Mutations in a nanobody designed against Trichoplax dihydroneopterin aldolase

Target, dihydroneopterin aldolase from Trichoplax: MAHILIKDLTMQAFVGIREEEFRNPQTVVLSLKIFTDINLARQKDDIHYTLNYVKVIEEIRLIVKRQHHKLLEYLGGDIISHLFASFDAIQHIELKVIKPKVVPDTKEVGVLISQDRSSYEAQ

Starting nanobody binder, numbered sequentially along the chain: QVQLVESGGGLVQPGGRLRLSCAASGFKSSVEFMQWYRQSPGTERELVAAIGSIRDFTDYGDSVKGRFTISRDNAKTTVYLEMNSLKPEDTATYYCSAWDGRRRYWGRGTQVTVSS

Predicted complex (target, then binder):
Amino acid sequence: MAHILIKDLTMQAFVGIREEEFRNPQTVVLSLKIFTDINLARQKDDIHYTLNYVKVIEEIRLIVKRQHHKLLEYLGGDIISHLFASFDAIQHIELKVIKPKVVPDTKEVGVLISQDRSSYEAQ
Amino acid sequence: QVQLVESGGGLVQPGGRLRLSCAASGFKSSVEFMQWYRQSPGTERELVAAIGSIRDFTDYGDSVKGRFTISRDNAKTTVYLEMNSLKPEDTATYYCSAWDGRRRYWGRGTQVTVSS
């Protein structure tokens, strides 16, 4: 199954439990693998049957702006839920959300989340 | 039952102005943000503007920046889109959308036609 890759989407987000983190956004880096049925798009050669990654990124930016999250996994979960709700073609999402260089002796700290549409719809 | 009801669409000449309204009701939890989208036949739905309810923010599509303004009432139950300097390419059905943290809701849309 083919997927669309969004790698190292860098943006500012309100995350964390410290007081300055509530007032000031921090750099987060997002990477996504978004699984759709690419075979139908190949058969029809029609953009209607493929996912527009520009629109996906647009929706991610809205989610990241809308409120503060204490935990990266809740920010990631909200992103995934919003993408399922916004794009019917998406069947599975793998998302990495990291904060670069925030812990000594590590390059990055963050979460990896993987979710099927069936899990989203069951909620 | 959650409802989003758009109003204020119509026929206007190029250079004109319109104000769209979206009345929201039936939400059990706080709405996190609301948006205006538009769509012309044969095109993908396009984000026009967004406004936050939890955190204050506004955002605009590139094609409408400087011409359109999104706002909301104090009760946060109605969202407005002030549309100035309208162009023929703004002709579309305009949809209100809301995100409540779990589900996305859409209105039925209101038609805006910009024509001589």

All structures and effects on binding described here are computed estimates, untested by experiment.

The first candidate carries p.Phe33Leu in CDR1, where the binder's Phe33 rests against target Leu62, Ile63, Arg66 and His82. The mutation likely makes the binder tighter than the starting design, and the candidate becomes the current lead. Leu33 keeps only Arg66, and binder Glu32 and Arg55 lose hydrogen bonds, but binder Gln35, Asp59 and Trp99 gain contacts with target Glu59, Leu62 and Asp78, respectively. The smaller side chain may let its neighbors settle closer.

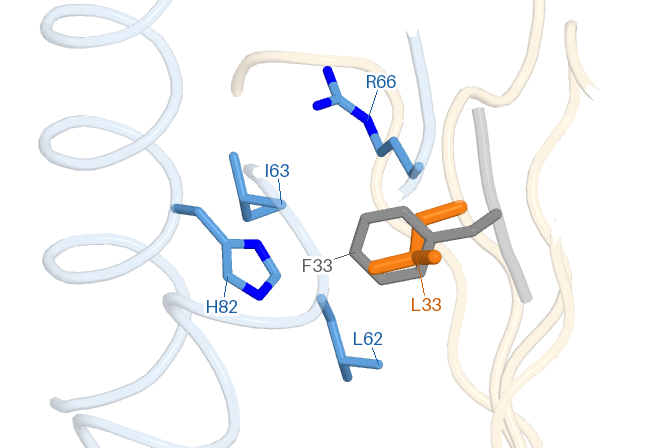
The p.Phe33Leu site with target Leu62, Ile63, Arg66 and His82, showing the old side chain in gray, the new in orange and target residues in blue. Dashes in these pictures mark polar contacts in a single prediction; some don't hold up in repeat predictions, and the text doesn't count them.

In CDR2, p.Arg55Ser shortens an arginine that only grazes target Phe14 and His68. Under this mutation, the interface is predicted to become much weaker. No reliable pose emerges, a result that such faint contacts do not explain.

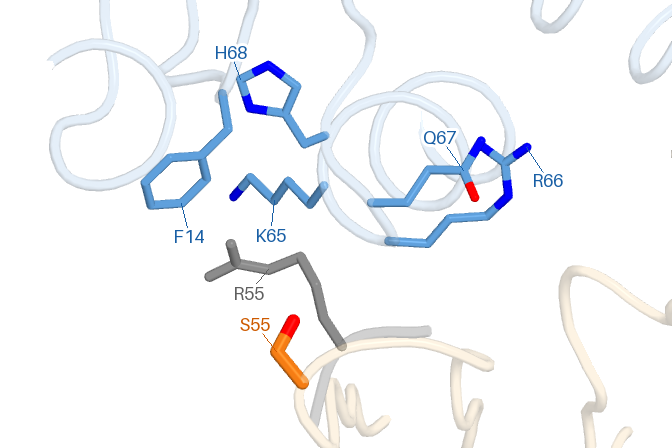
The p.Arg55Ser variant laid onto the earlier pose, with target Phe14, Arg66, Gln67 and His68.

The combination p.Phe57Trp + p.Trp99Ile + p.Arg102Tyr spans CDR2 and CDR3. Phe57 lies on target Leu62, Lys65 and Arg66; Trp99 covers Ile63, Asp78, Ser81 and His82; and Arg102 hydrogen-bonds to Tyr120 and Gln123. With these mutations in place, the binder is expected to fall far behind the current lead. Its placement is uncertain. Isoleucine probably cannot cover the surface an indole does, although any of the changes could be responsible.

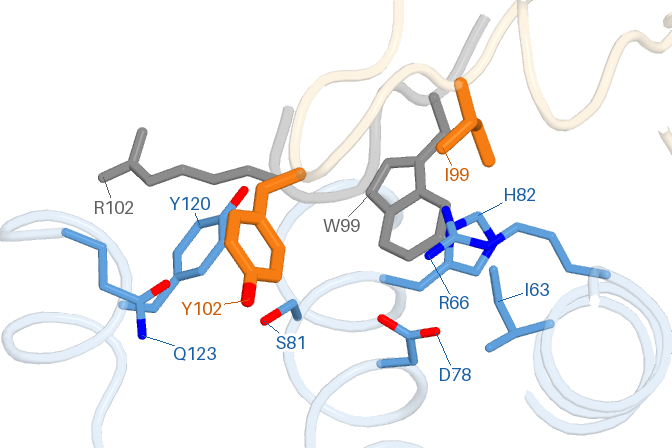
The p.Arg102Tyr and p.Trp99Ile sites with target Ile63, Asp78, Ser81, His82, Tyr120 and Gln123.

In p.Glu32Asp + p.Arg104Lys, both charges are conserved. Glu32 forms a salt bridge with target Arg66, while Arg104 in CDR3 pairs with target Glu59 and contacts Ala85 and Ser86. If both are introduced, binding is predicted to improve, making this the current lead. Lys104 reproduces the arginine's contacts, and Asp32 adds packing on Arg66 to its salt bridge, despite approaching the like-charged target Asp78. Shorter side chains may fit these pairings better, but their contributions cannot be separated.

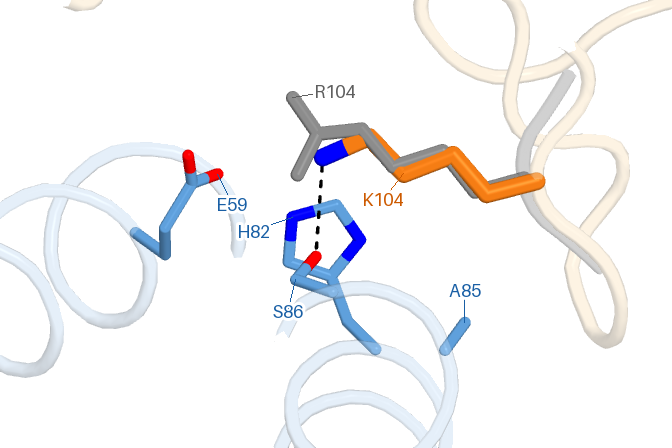
The p.Arg104Lys site with target Glu59, His82, Ala85 and Ser86.

Within CDR2, p.Arg55Lys + p.Phe57Trp + p.Asp59Tyr alters Arg55, now against target Gln67; Phe57, on Leu62, Lys65 and Arg66; and Asp59, which touches Leu62 and pairs with Lys65. The set likely makes the binder looser than the current lead. Trp57 keeps the same partners and Tyr59 hydrogen-bonds to target Glu58, but the Lys65 salt bridge disappears and binder Lys55 finds no stable partner. Those losses may outweigh the gains, which include a salt bridge from binder Glu44 to target Lys55.

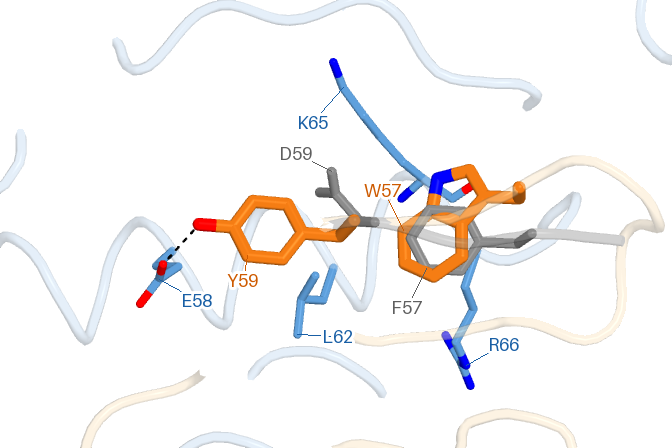
The p.Phe57Trp and p.Asp59Tyr sites with target Glu58, Leu62, Lys65 and Arg66.

The pair p.Arg55Ser + p.Gly101Thr replaces the arginine on target Gln67 and a CDR3 glycine that brushes Ser81. Under these mutations, the modeled interface becomes weaker. The binder adopts a different pose, with Ser55 lacking a steady contact and Thr101 just reaching target Ala2 and His3. Arg55 may help hold the original orientation in this background.

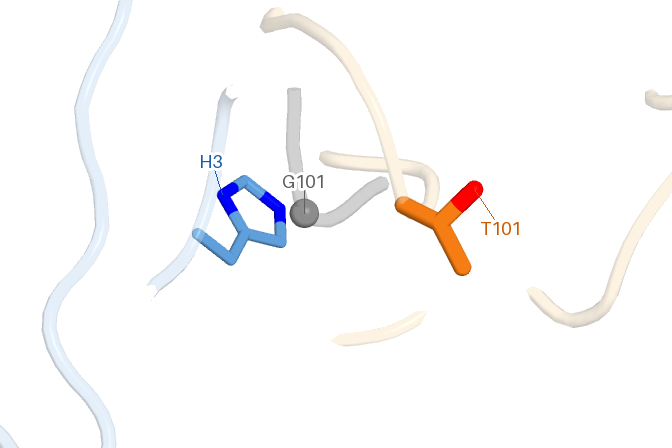
The p.Gly101Thr site near target His3, with the old binder laid onto the new pose.

Another candidate carries p.Leu33Phe + p.Ala50Thr + p.Arg102Asn. Leu33 touches target Arg66, Ala50 in CDR2 touches Leu62, and Arg102 hydrogen-bonds to Tyr120, Glu121 and Gln123. With these in place, the binder is predicted to underperform the current lead by a wide margin. Phe33 regains Ile63 and His82 and Thr50 stays on Leu62, but Asn102 retains only its main-chain bond to Tyr120. A looser hold on the target's C-terminus and the restored bulk at position 33 may both contribute.

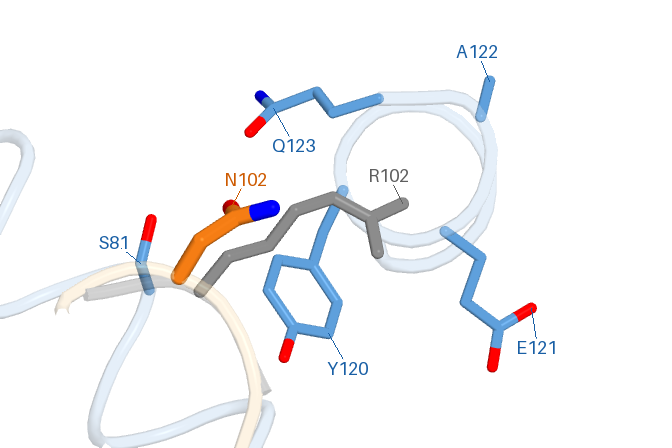
The p.Arg102Asn site with target Ser81, Tyr120, Glu121, Ala122 and Gln123.

In p.Ala50Met + p.Phe57Gln + p.Lys104Leu, two outgoing residues, Ala50 and Phe57, sit on target Leu62, and the third pairs with Glu59. If these are introduced, binding is expected to weaken sharply. The model cannot place the binder with confidence. Removing both an aromatic ring and a salt bridge is a plausible cause, and methionine may also crowd Leu62.

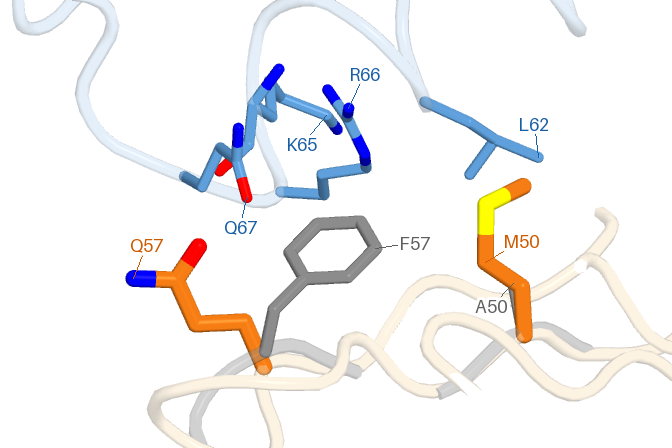
The p.Phe57Gln and p.Ala50Met variant laid onto the earlier pose, with target Leu62, Lys65, Arg66 and Gln67.

The set p.Ala50Gly + p.Arg102Thr + p.Lys104Arg changes the residues facing target Leu62, the C-terminus and Glu59, respectively. It likely makes the binder much looser than the current lead. Arg104 preserves the salt bridge, but Gly50 scarcely reaches Leu62, Thr102 keeps only the main-chain bond to Tyr120, and binder Asp59 releases target Lys65. These losses probably outweigh new polar contacts with target Phe22, Lys55 and His82.

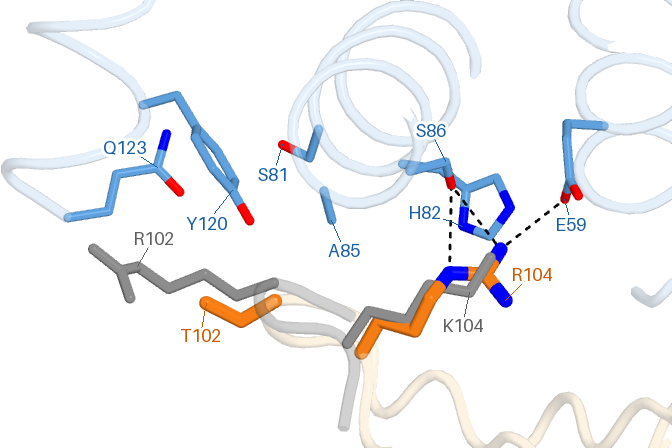
The p.Lys104Arg and p.Arg102Thr sites with target Glu59, His82, Ser86, Tyr120 and Gln123.

The mutations p.Asp32Glu + p.Arg103Leu + p.Lys104Ser affect the salt-bridge partners of target Arg66 and Glu59, along with Arg103, which skims Ala85 and Tyr120. Under this combination, the predicted interface becomes far weaker. No dependable pose is found. Since earlier leads tolerate Glu32, the loss of positive charge from CDR3 is the likelier cause.

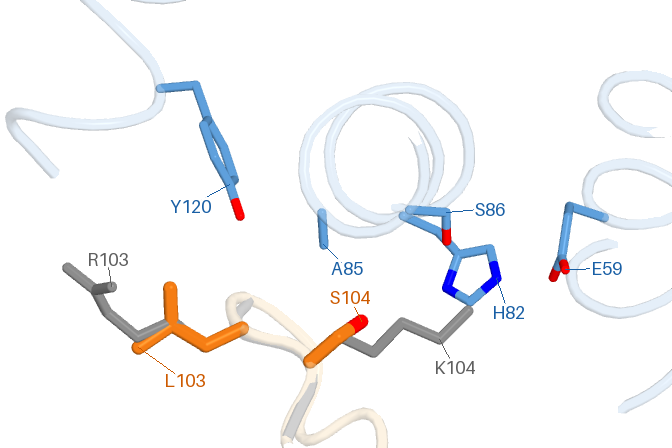
The p.Lys104Ser and p.Arg103Leu variant laid onto the earlier pose, with target Glu59, His82, Ala85, Ser86 and Tyr120.

On its own, p.Gly101Thr replaces the glycine in light contact with target Ser81. With it in place, the binder is expected to roughly match the current lead, which is retained. Thr101 hydrogen-bonds to Ser81 through its main chain, and binder Trp99 reaches target Arg66, apparently with little net benefit.

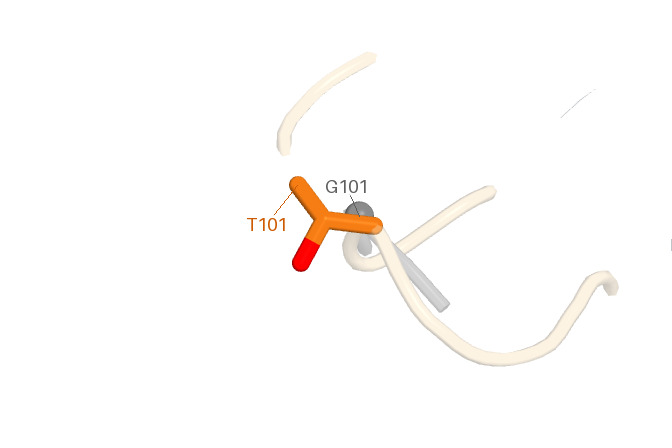
The p.Gly101Thr site, with no target residue close enough to be drawn.

The candidate p.Gly52Ala + p.Arg55Ser + p.Gly101Thr changes a CDR2 glycine with no steady target contact, plus the residues beside target Gln67 and Ser81. If all three are introduced, binding is predicted to improve, and they are carried forward in the current lead. Ser55 hydrogen-bonds to the backbone of target Arg66, Thr101 bonds to Ser81, and Ala52 brushes Arg66, although binder Asp59 loses its salt bridge. Only Ala52 distinguishes this candidate from the weaker p.Arg55Ser + p.Gly101Thr pair. Being less flexible than glycine, it may hold CDR2 where serine can reach its partner.

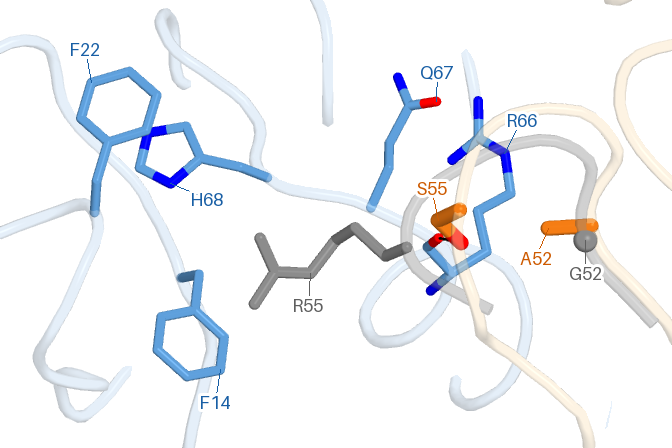
The p.Arg55Ser and p.Gly52Ala sites with target Phe14, Phe22, Arg66, Gln67 and His68.

In CDR2, p.Ile54Val trims a side chain that just reaches target Gln67. It likely makes the binder neither tighter nor looser, and is not kept. Val54 makes the same faint contact, suggesting a peripheral position, though binder Arg102 stops packing against target Gln123.

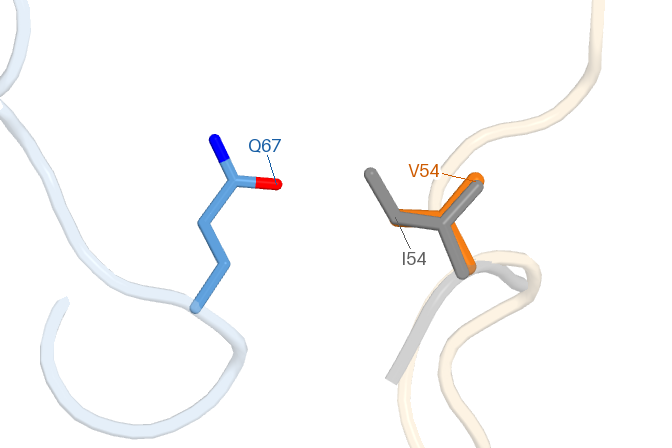
The p.Ile54Val site with target Gln67.

The combination p.Phe57Tyr + p.Arg102Pro + p.Arg103His alters the ring on target Leu62, Lys65 and Arg66, and the arginines bonded to Tyr120, Gln123 and Glu121. Under these mutations, the computed interface becomes much weaker. Tyr57 keeps the ring's contacts, but Pro102 retains only Tyr120, His103 has no stable partner, and binder Thr101 loses its bond to target Ser81. The cost probably lies in CDR3, where proline also restricts the backbone.

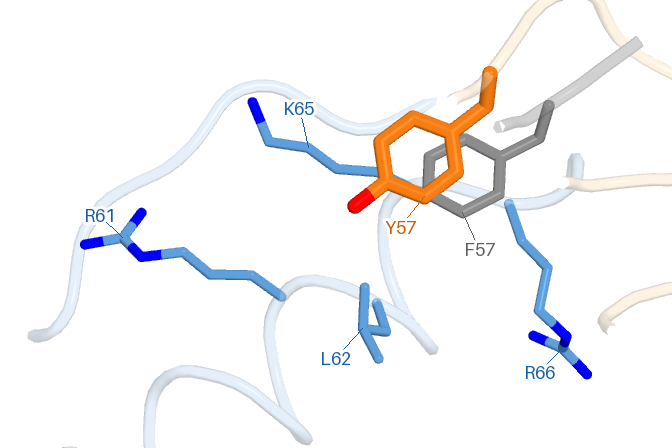
The p.Phe57Tyr site with target Arg61, Leu62, Lys65 and Arg66.

With p.Asp59Trp, an indole replaces the binder aspartate resting on target Leu62. The binder is predicted to perform about as well as the current lead, which stays unchanged. Trp59 covers target Glu58 as well as Leu62, so the position appears to accommodate bulk without rewarding it.

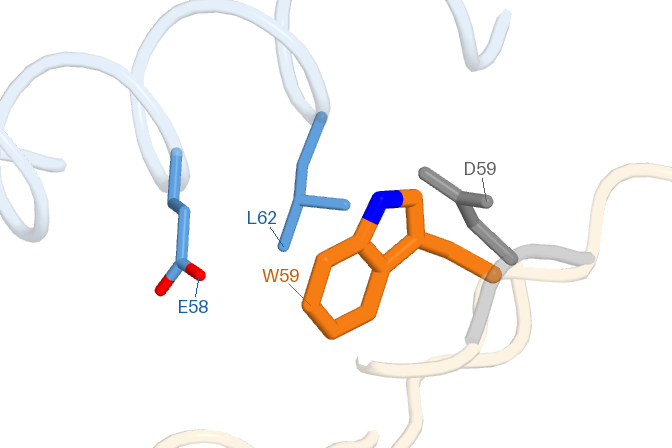
The p.Asp59Trp site with target Glu58 and Leu62.

The set p.Ser55Asp + p.Phe57Leu + p.Arg103Ser replaces the ring on target Leu62, Lys65 and Arg66, and the residues bonded to the backbones of Arg66 and Glu121. If it is introduced, binding is expected to weaken greatly. The pose becomes unreliable. Aspartate cannot ordinarily donate a hydrogen bond to a carbonyl, leucine offers no flat face, and serine lacks arginine's reach, so each could contribute.

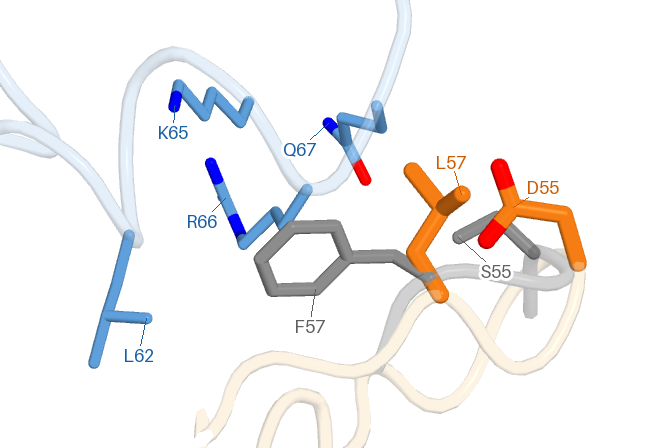
The p.Phe57Leu and p.Ser55Asp variant laid onto the earlier pose, with target Leu62, Lys65, Arg66 and Gln67.

The best design overall carries p.Glu32Asp + p.Phe33Leu + p.Gly52Ala + p.Arg55Ser + p.Gly101Thr + p.Arg104Lys. It has a confidently modeled interface and is predicted to bind far better than the starting nanobody.

Final binder: QVQLVESGGGLVQPGGRLRLSCAASGFKSSVDLMQWYRQSPGTERELVAAIASISDFTDYGDSVKGRFTISRDNAKTTVYLEMNSLKPEDTATYYCSAWDTRRKYWGRGTQVTVSS

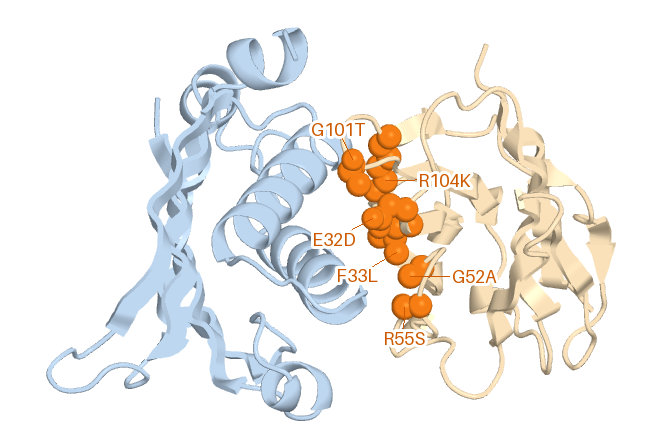
The final complex, with the target in pale blue, the binder in pale orange and side chains that differ from the start as orange spheres.

The predictions favor a binder that covers the target's helical face with nonpolar side chains and matches the surrounding charges. Binder Leu47, Ala50 and Phe57 gather on target Leu62, while Trp99 spans Ile63, Asp78, Ser81 and His82. Target Arg66 is best met by an acid at binder position 32, and target Glu59 by a base at 104, supported by hydrogen bonds from Gln35 and Tyr37. Arginines at 102 and 103 hold the target's C-terminus. Leucine is preferred to phenylalanine at 33, whereas 54 and 59 tolerate the single substitutions tried.

The models argue against Ser55 without Ala52, against nonaromatic residues at 57 or 99, against replacing Ala50, and against removing positive charge from 102 to 104. Apart from the first, these cautions rest on combined mutations, so the cost of each change alone remains uncertain.